Mutating a minibinder against the small nuclear ribonucleoprotein Sm D2

The binder covered a patch of Sm D2, from Pentapetalae, formed mainly by β-strands and their neighbouring loops, where hydrophobic side chains lay among polar and basic ones. All structures and binding effects described here were computed, and none was measured.

Target sequence: MEEDVPVLINCRNIKKLFGHVRAFDRHCNMVLENVNEMWTETPKTGKGKKKAQPVNKDRVISKMFLRGDSVIIVLRNPK

Starting binder, 83 residues: PPFKYLLIIAANSSSNLSPKLRKVIKRLVEEIEKKNGEVSANEFKKIFKKIVDDVKKELGPFSDEDRRIIKSIYESGEKLLNQ

Backbone model:
């Protein structure tokens, strides 16, 4: 049982979730709390295919359900 | 400065990863388990990069989607280092 240590989750859609695991099962379906969802966007500039510099984005989610099939890897600091 | 160790809990999930990417993740878990989950963020990045390069040589180049996922995992080592 994890003792309220936050984890960093890499998801299939390239977003990262940093938060606390309240519940999980063997398929990595999870209930997460106090989540910071983080991702990167590349803004489109006018017409055409010119690339701009990537921008880091995040948002706070108080509680969420995460399907295990979206999870690639879960990382946490060693004790 | 002290070394940081990462405990990596890889999802043994039913996710629909490509076969090449699934092989990368499986090898990553195996390498981390050899070290009892005790790797620094720098070691994590080196191990991951080596595995990615090996799988590319064995099975050919990764798709754009796979490359985006690979980059995201690699960057996670840096986020944990900065925690």

At the start, the binder's strand paired through its backbone with target V74 and R76. Its first helix lay near target R12 and D69, and its fourth helix ran past target N10, K16, L8 and M38. Each candidate was made from the template, meaning the best design so far, and compared with it. Mutations always refer to the binder.

1. N16Q+E65W was predicted to be harmful. Both original residues had met target R12, N16 through a backbone hydrogen bond and E65 through a salt bridge. Tryptophan cannot supply that negative charge, but the candidate had no reliable placement on the target, and neither mutation was tested separately. The starting design remained the template.

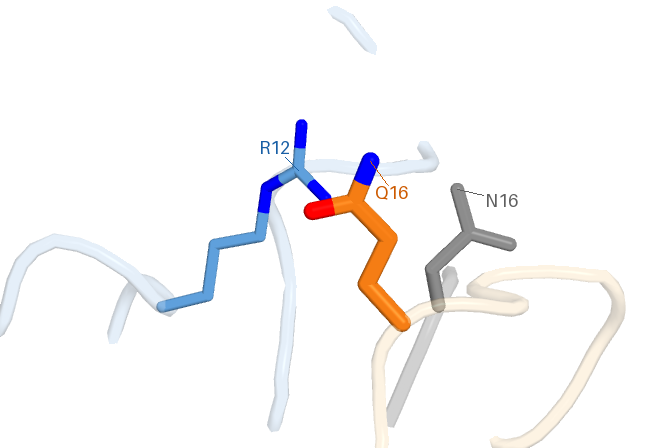
N16Q beside target R12, with the old side chain in gray, the new one in orange and target residues in blue. Throughout, dashed lines are the polar contacts of just the one model drawn; the text follows the consensus of the predictions, so the two can differ.

2. With I8L+N12D+L80F, computed binding went down sharply, and the template stayed. Binder I8 had rested against target I73 and L75, and binder L80 against target L8 and L75, while N12 had only grazed target C28. Reshaping two side chains around target L75 may have spoiled the fit, though no dependable complex emerged to show it.

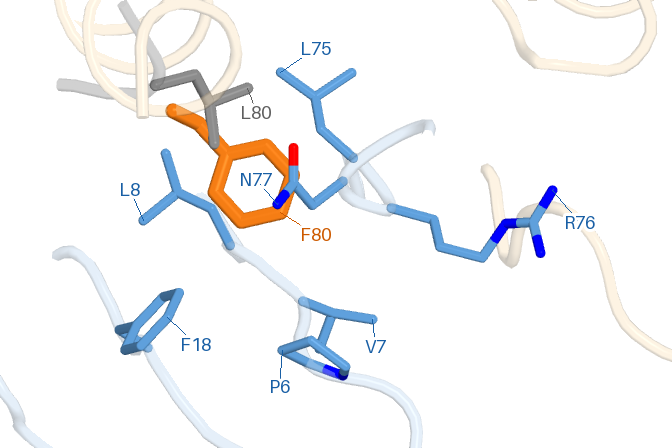
L80F with nearby target residues, including L8, F18 and L75.

3. S15N+R22K+S76L was expected to be a much weaker binder and was dropped. S15 had touched target D69, S76 had hydrogen-bonded to target N10, and R22 had no lasting contact. Leucine may have been too bulky at position 76, but the binding mode was uncertain and the cause could not be isolated.

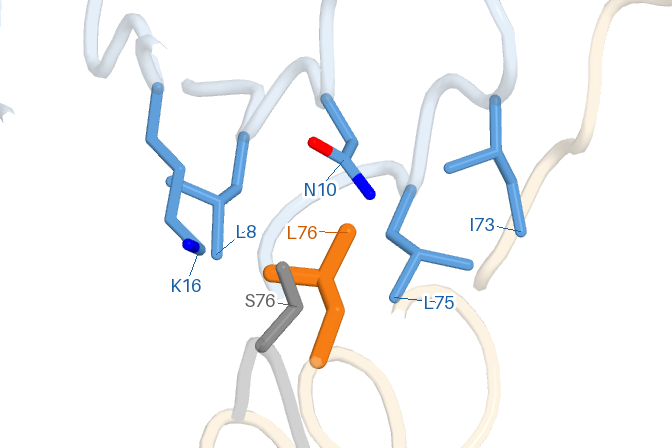
S76L among target L8, N10, K16, I73 and L75.

4. S76A alone was predicted to diminish binding greatly. It removed the hydroxyl that had bonded to target N10, and the binder could no longer be placed with confidence. This suggested that the starting design, which remained the template, depended on that bond.

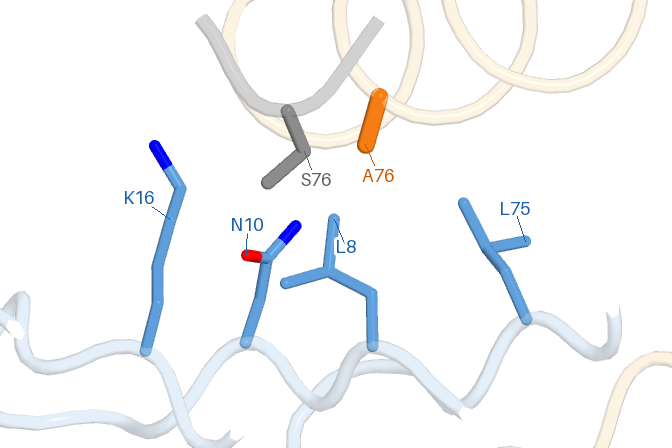
S76A near target L8, N10, K16 and L75.

5. K79M was predicted to be helpful and was carried forward. In the fourth helix, lysine had leaned on target M38; methionine kept that contact and also reached target L8 and K16. A flexible, uncharged chain probably suited this partly hydrophobic spot and avoided a like charge beside target K16. Binder I69 also gained contact with target I14.

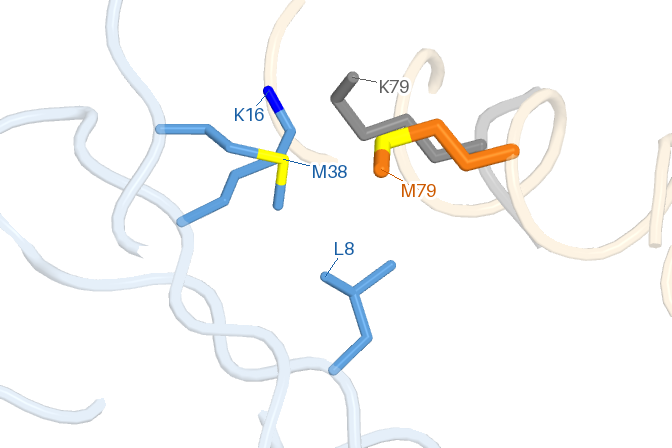
K79M with target L8, K16 and M38.

6. After S72V, computed binding went down steeply, so the mutation was discarded. Serine had hydrogen-bonded to target N10 and K16. Valine has no polar side-chain group and is a poor helix former, either of which might explain why no convincing bound arrangement was found.

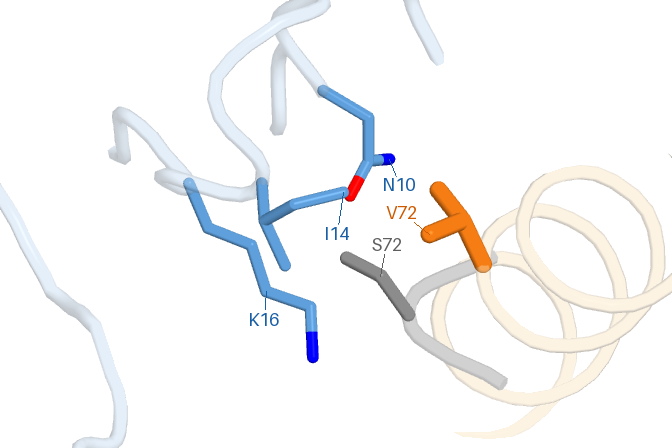
S72V near target N10, I14 and K16.

7. I73F was predicted to diminish binding and was not kept. The binder's isoleucine had lain against target N10 and I73, and phenylalanine retained both while adding target I72. The contacts did not explain the decline, although a rigid ring may have fitted this space less comfortably.

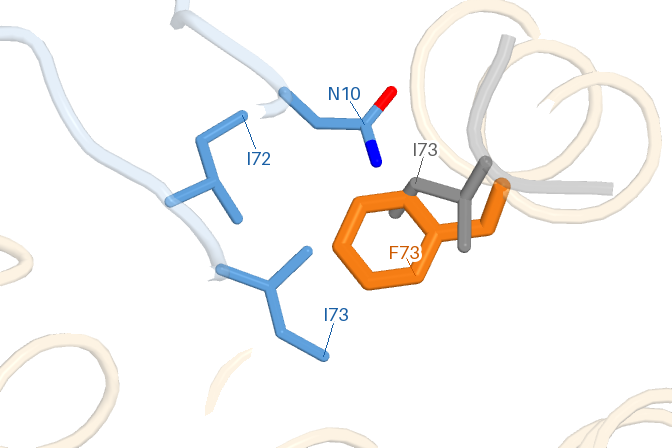
Binder mutation I73F facing target N10, I72 and I73.

8. E75Y+S76Y was predicted to be very harmful, leaving the template unchanged. E75 had formed a salt bridge with target K16, while S76 had touched target L8 and bonded to target N10. The tyrosines removed a charge and put a large ring in a small residue's place. Either could have mattered, and the modelled complex was too uncertain to tell.

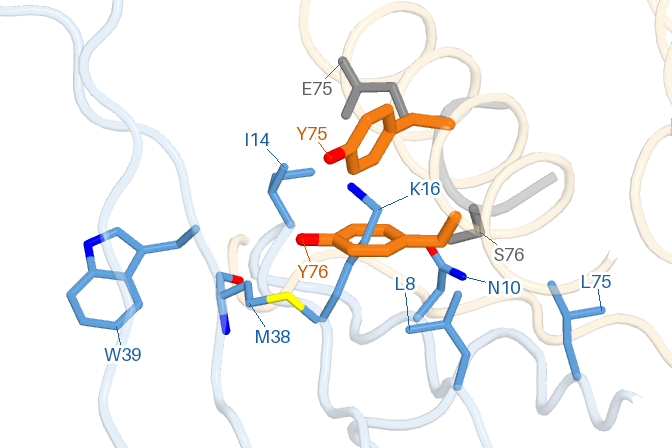
E75Y+S76Y laid onto the template's pose, with target residues including L8, N10, K16 and M38.

9. N12P was predicted to be harmless, with no clear gain. Asparagine had made no consistent contact in this template, whereas proline settled against target H27. Proline is often tolerated at the start of a helix, as it was here, but the mutation was not adopted at this step.

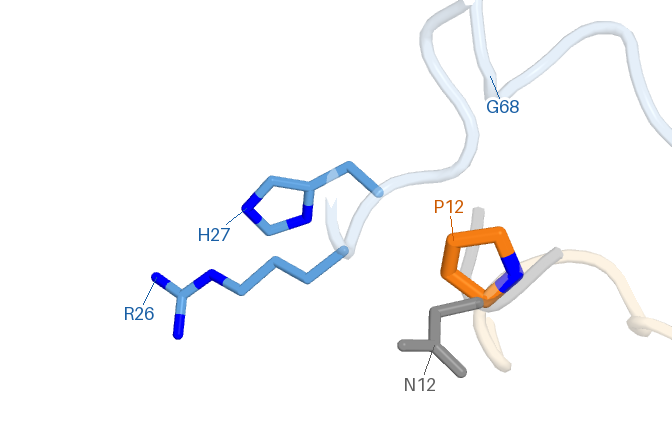
N12P near target R26, H27 and G68.

10. R68M left computed binding about level. Arginine in the fourth helix had brushed target I14, and methionine made fuller contact with it. The added hydrophobic contact apparently counted for little, and the template kept R68.

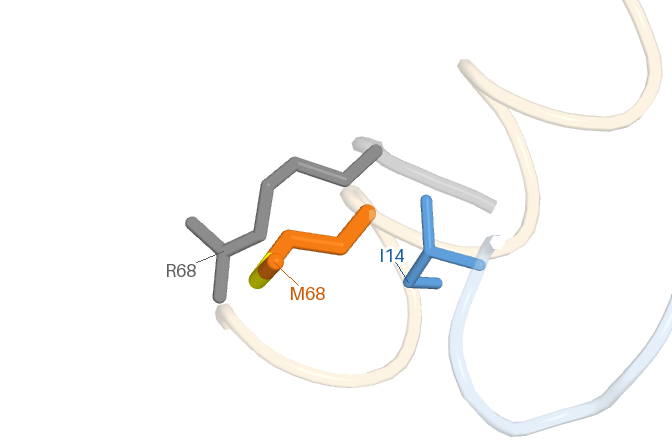
R68M next to target I14.

11. L6W+L17E was expected to be a weaker binder and was set aside. L6 had rested on target N77, whereas tryptophan only skimmed target L75 and R76. At position 17, glutamate traded leucine's contact with target I72 for a salt bridge to target R12, and binder L80 gained a backbone hydrogen bond to target N77. The new polar contacts may not have repaid the lost packing.

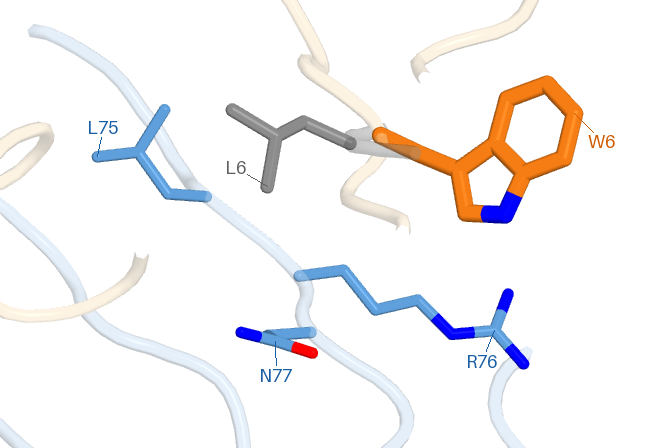
L6W near target L75, R76 and N77.

12. I9Y+N12P+S76A was predicted to boost binding, and all three mutations entered the template. Y9 kept the backbone pairing with target V74, and P12 met target H27. A76 gave up the hydrogen bond to target N10 but lay against target L8 and K16. Elsewhere, binder S13 gained a hydrogen bond to the backbone of target V71, and binder S72 lost its backbone bond to target K16. Alone, N12P had been neutral, and S76A had been very harmful in the starting design. Alanine's effect therefore seemed to depend on its surroundings, which now included M79, and no single mutation could be credited.

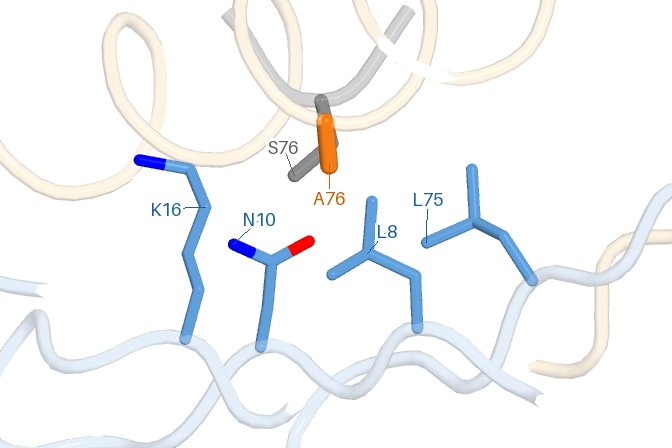
S76A with target L8, N10, K16 and L75.

13. I69S was predicted to diminish binding severely and was rejected. Isoleucine in the fourth helix had bridged target I14 and I72. Small, polar serine probably left that hydrophobic pair uncovered, and the binder lost any well-defined position on the target.

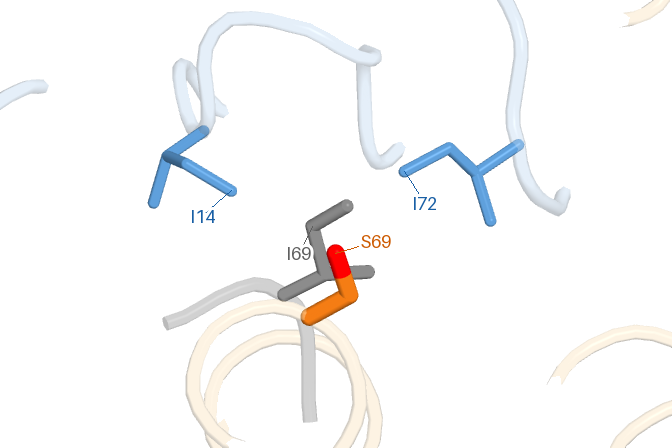
I69S beside target I14 and I72.

14. With R68N, computed binding hardly moved, and the template stood. Asparagine, like arginine, made only glancing contact with target I14. Neither the length nor the charge of this side chain appeared to matter much.

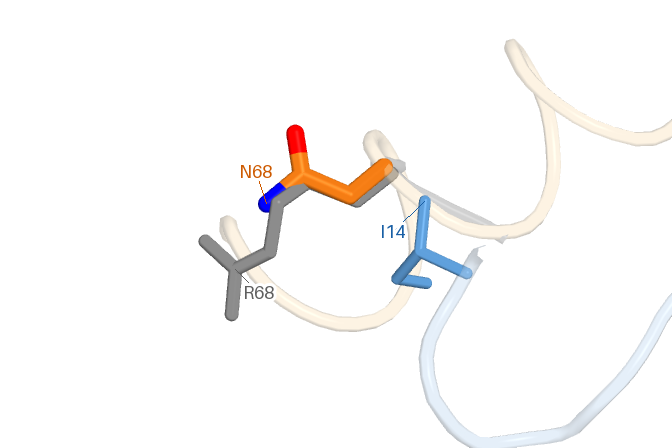
R68N beside target I14.

15. L7E made computed binding go up and joined the template. On the binder's strand, glutamate preserved leucine's backbone pairing with target R76 and its contacts with target R76 and P78, while adding a salt bridge to that arginine. The gain plausibly came from matching a charge without giving up existing contacts. Binder S14 also came against target I72.

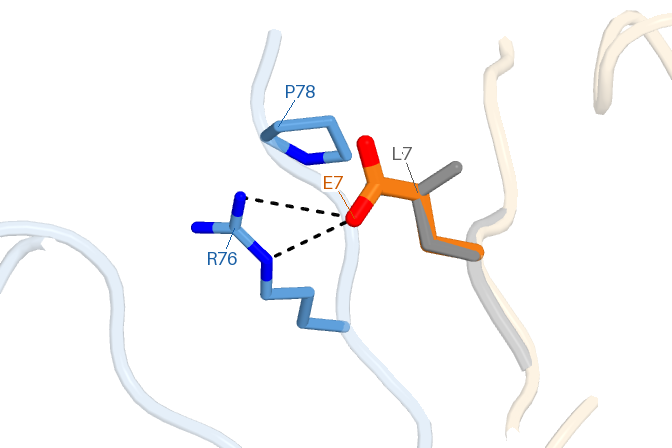
L7E with target R76 and P78.

16. P19K+S72N was expected to be a stronger binder and became the template. Position 19, in the second helix, stayed clear of the target with either residue. S72 had bonded to target N10 and K16. N72 still bonded to both, to N10 through a backbone hydrogen bond, and also bonded to the backbone of target I14 and K15 while resting against target I14 and K16. Binder A76 gained contact with target L75, and binder S14 lost target I72. An amide can both donate and accept hydrogen bonds, making N72 the likelier contributor, though it was never tested without P19K.

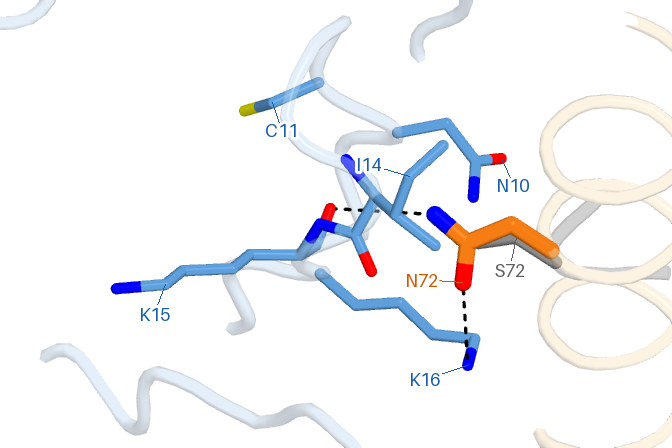
S72N among target N10, C11, I14, K15 and K16.

17. R68L was predicted to be neutral and was not retained. Arginine by now lay against target I14, and leucine did the same. Together with methionine and asparagine, this marked position 68 as tolerant of quite different chemistry.

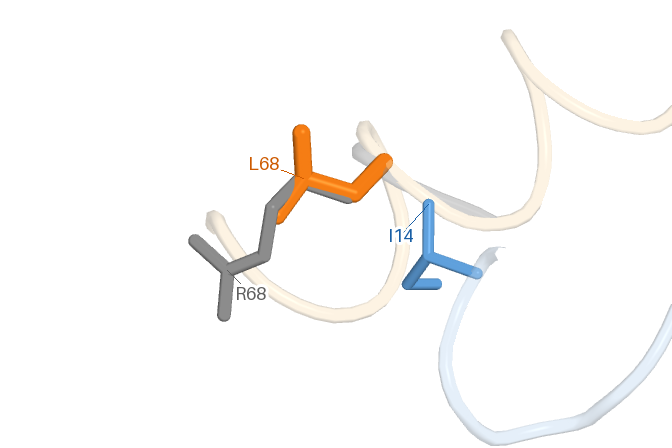
R68L alongside target I14.

18. For K26R+E78V, computed binding was essentially unchanged, as was the template. Neither position, in the second and fourth helices respectively, engaged the target consistently before or after. The backbone bond from binder Y5 to target N77 and the contact of binder A76 with target L75 disappeared, at no evident cost.

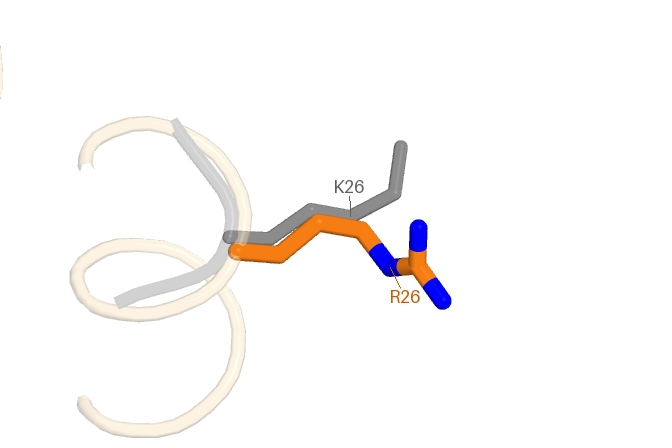
K26R, with no target residue close enough to be drawn.

19. F62Y was predicted to be harmless but no improvement, and was not taken up. Neither ring at this loop position held a contact with the target, so the added hydroxyl presumably had no partner there.

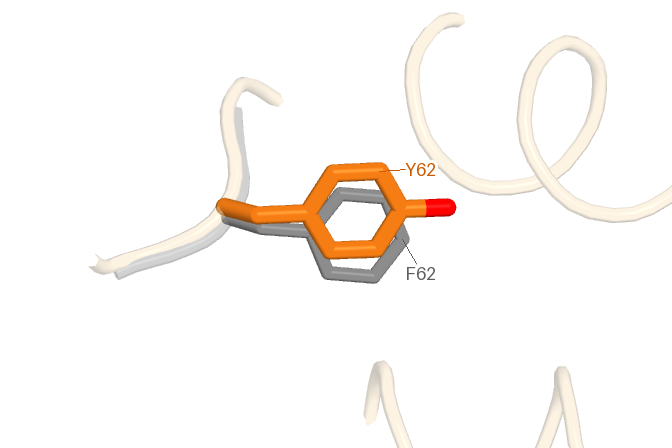
F62Y, which has no target residue near enough to show.

The best design was candidate 16, carrying L7E+I9Y+N12P+P19K+S72N+S76A+K79M. It was expected to be a much stronger binder than the starting design, and its interface was modelled with confidence.

Final binder: PPFKYLEIYAAPSSSNLSKKLRKVIKRLVEEIEKKNGEVSANEFKKIFKKIVDDVKKELGPFSDEDRRIIKNIYEAGEMLLNQ

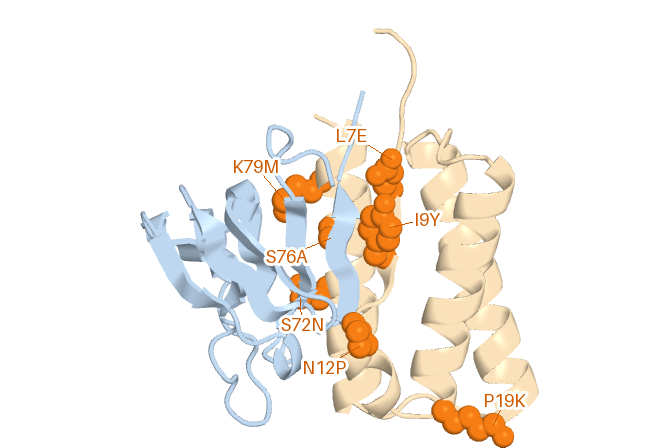
The whole final complex, with the target in pale blue, the binder in pale orange and side chains that differ from the start as orange spheres.

Overall, the predictions favored a binder that paired with the target's strand and laid a helix across the neighbouring side chains. Binder positions 7, 9 and 11 supplied backbone bonds to target R76, V74 and I72, and an acidic side chain at 7 suited target R76. Binder P12 met target H27 and C28, while S13 bonded to the target backbone at G68, D69 and V71.

Along the fourth helix, the predictions favored hydrophobic residues at 69, against target I14 and I72, and at 79, against target L8, K16 and M38. Position 72 called for a hydrogen-bonding side chain, asparagine in the best design, and isoleucine fared better than phenylalanine at 73. Position 76 was small in every favored design, with alanine succeeding only alongside other changes. Binder E75 paired with target K16, and binder I8, L17 and L80 covered hydrophobic target residues, although these four were only mutated in combinations.

The predictions argued against serine at 69, valine at 72 and, less certainly, bulky residues at 76 or a charge in place of L17. The substitutions tried at binder positions 26, 62, 68 and 78 made little difference to computed binding.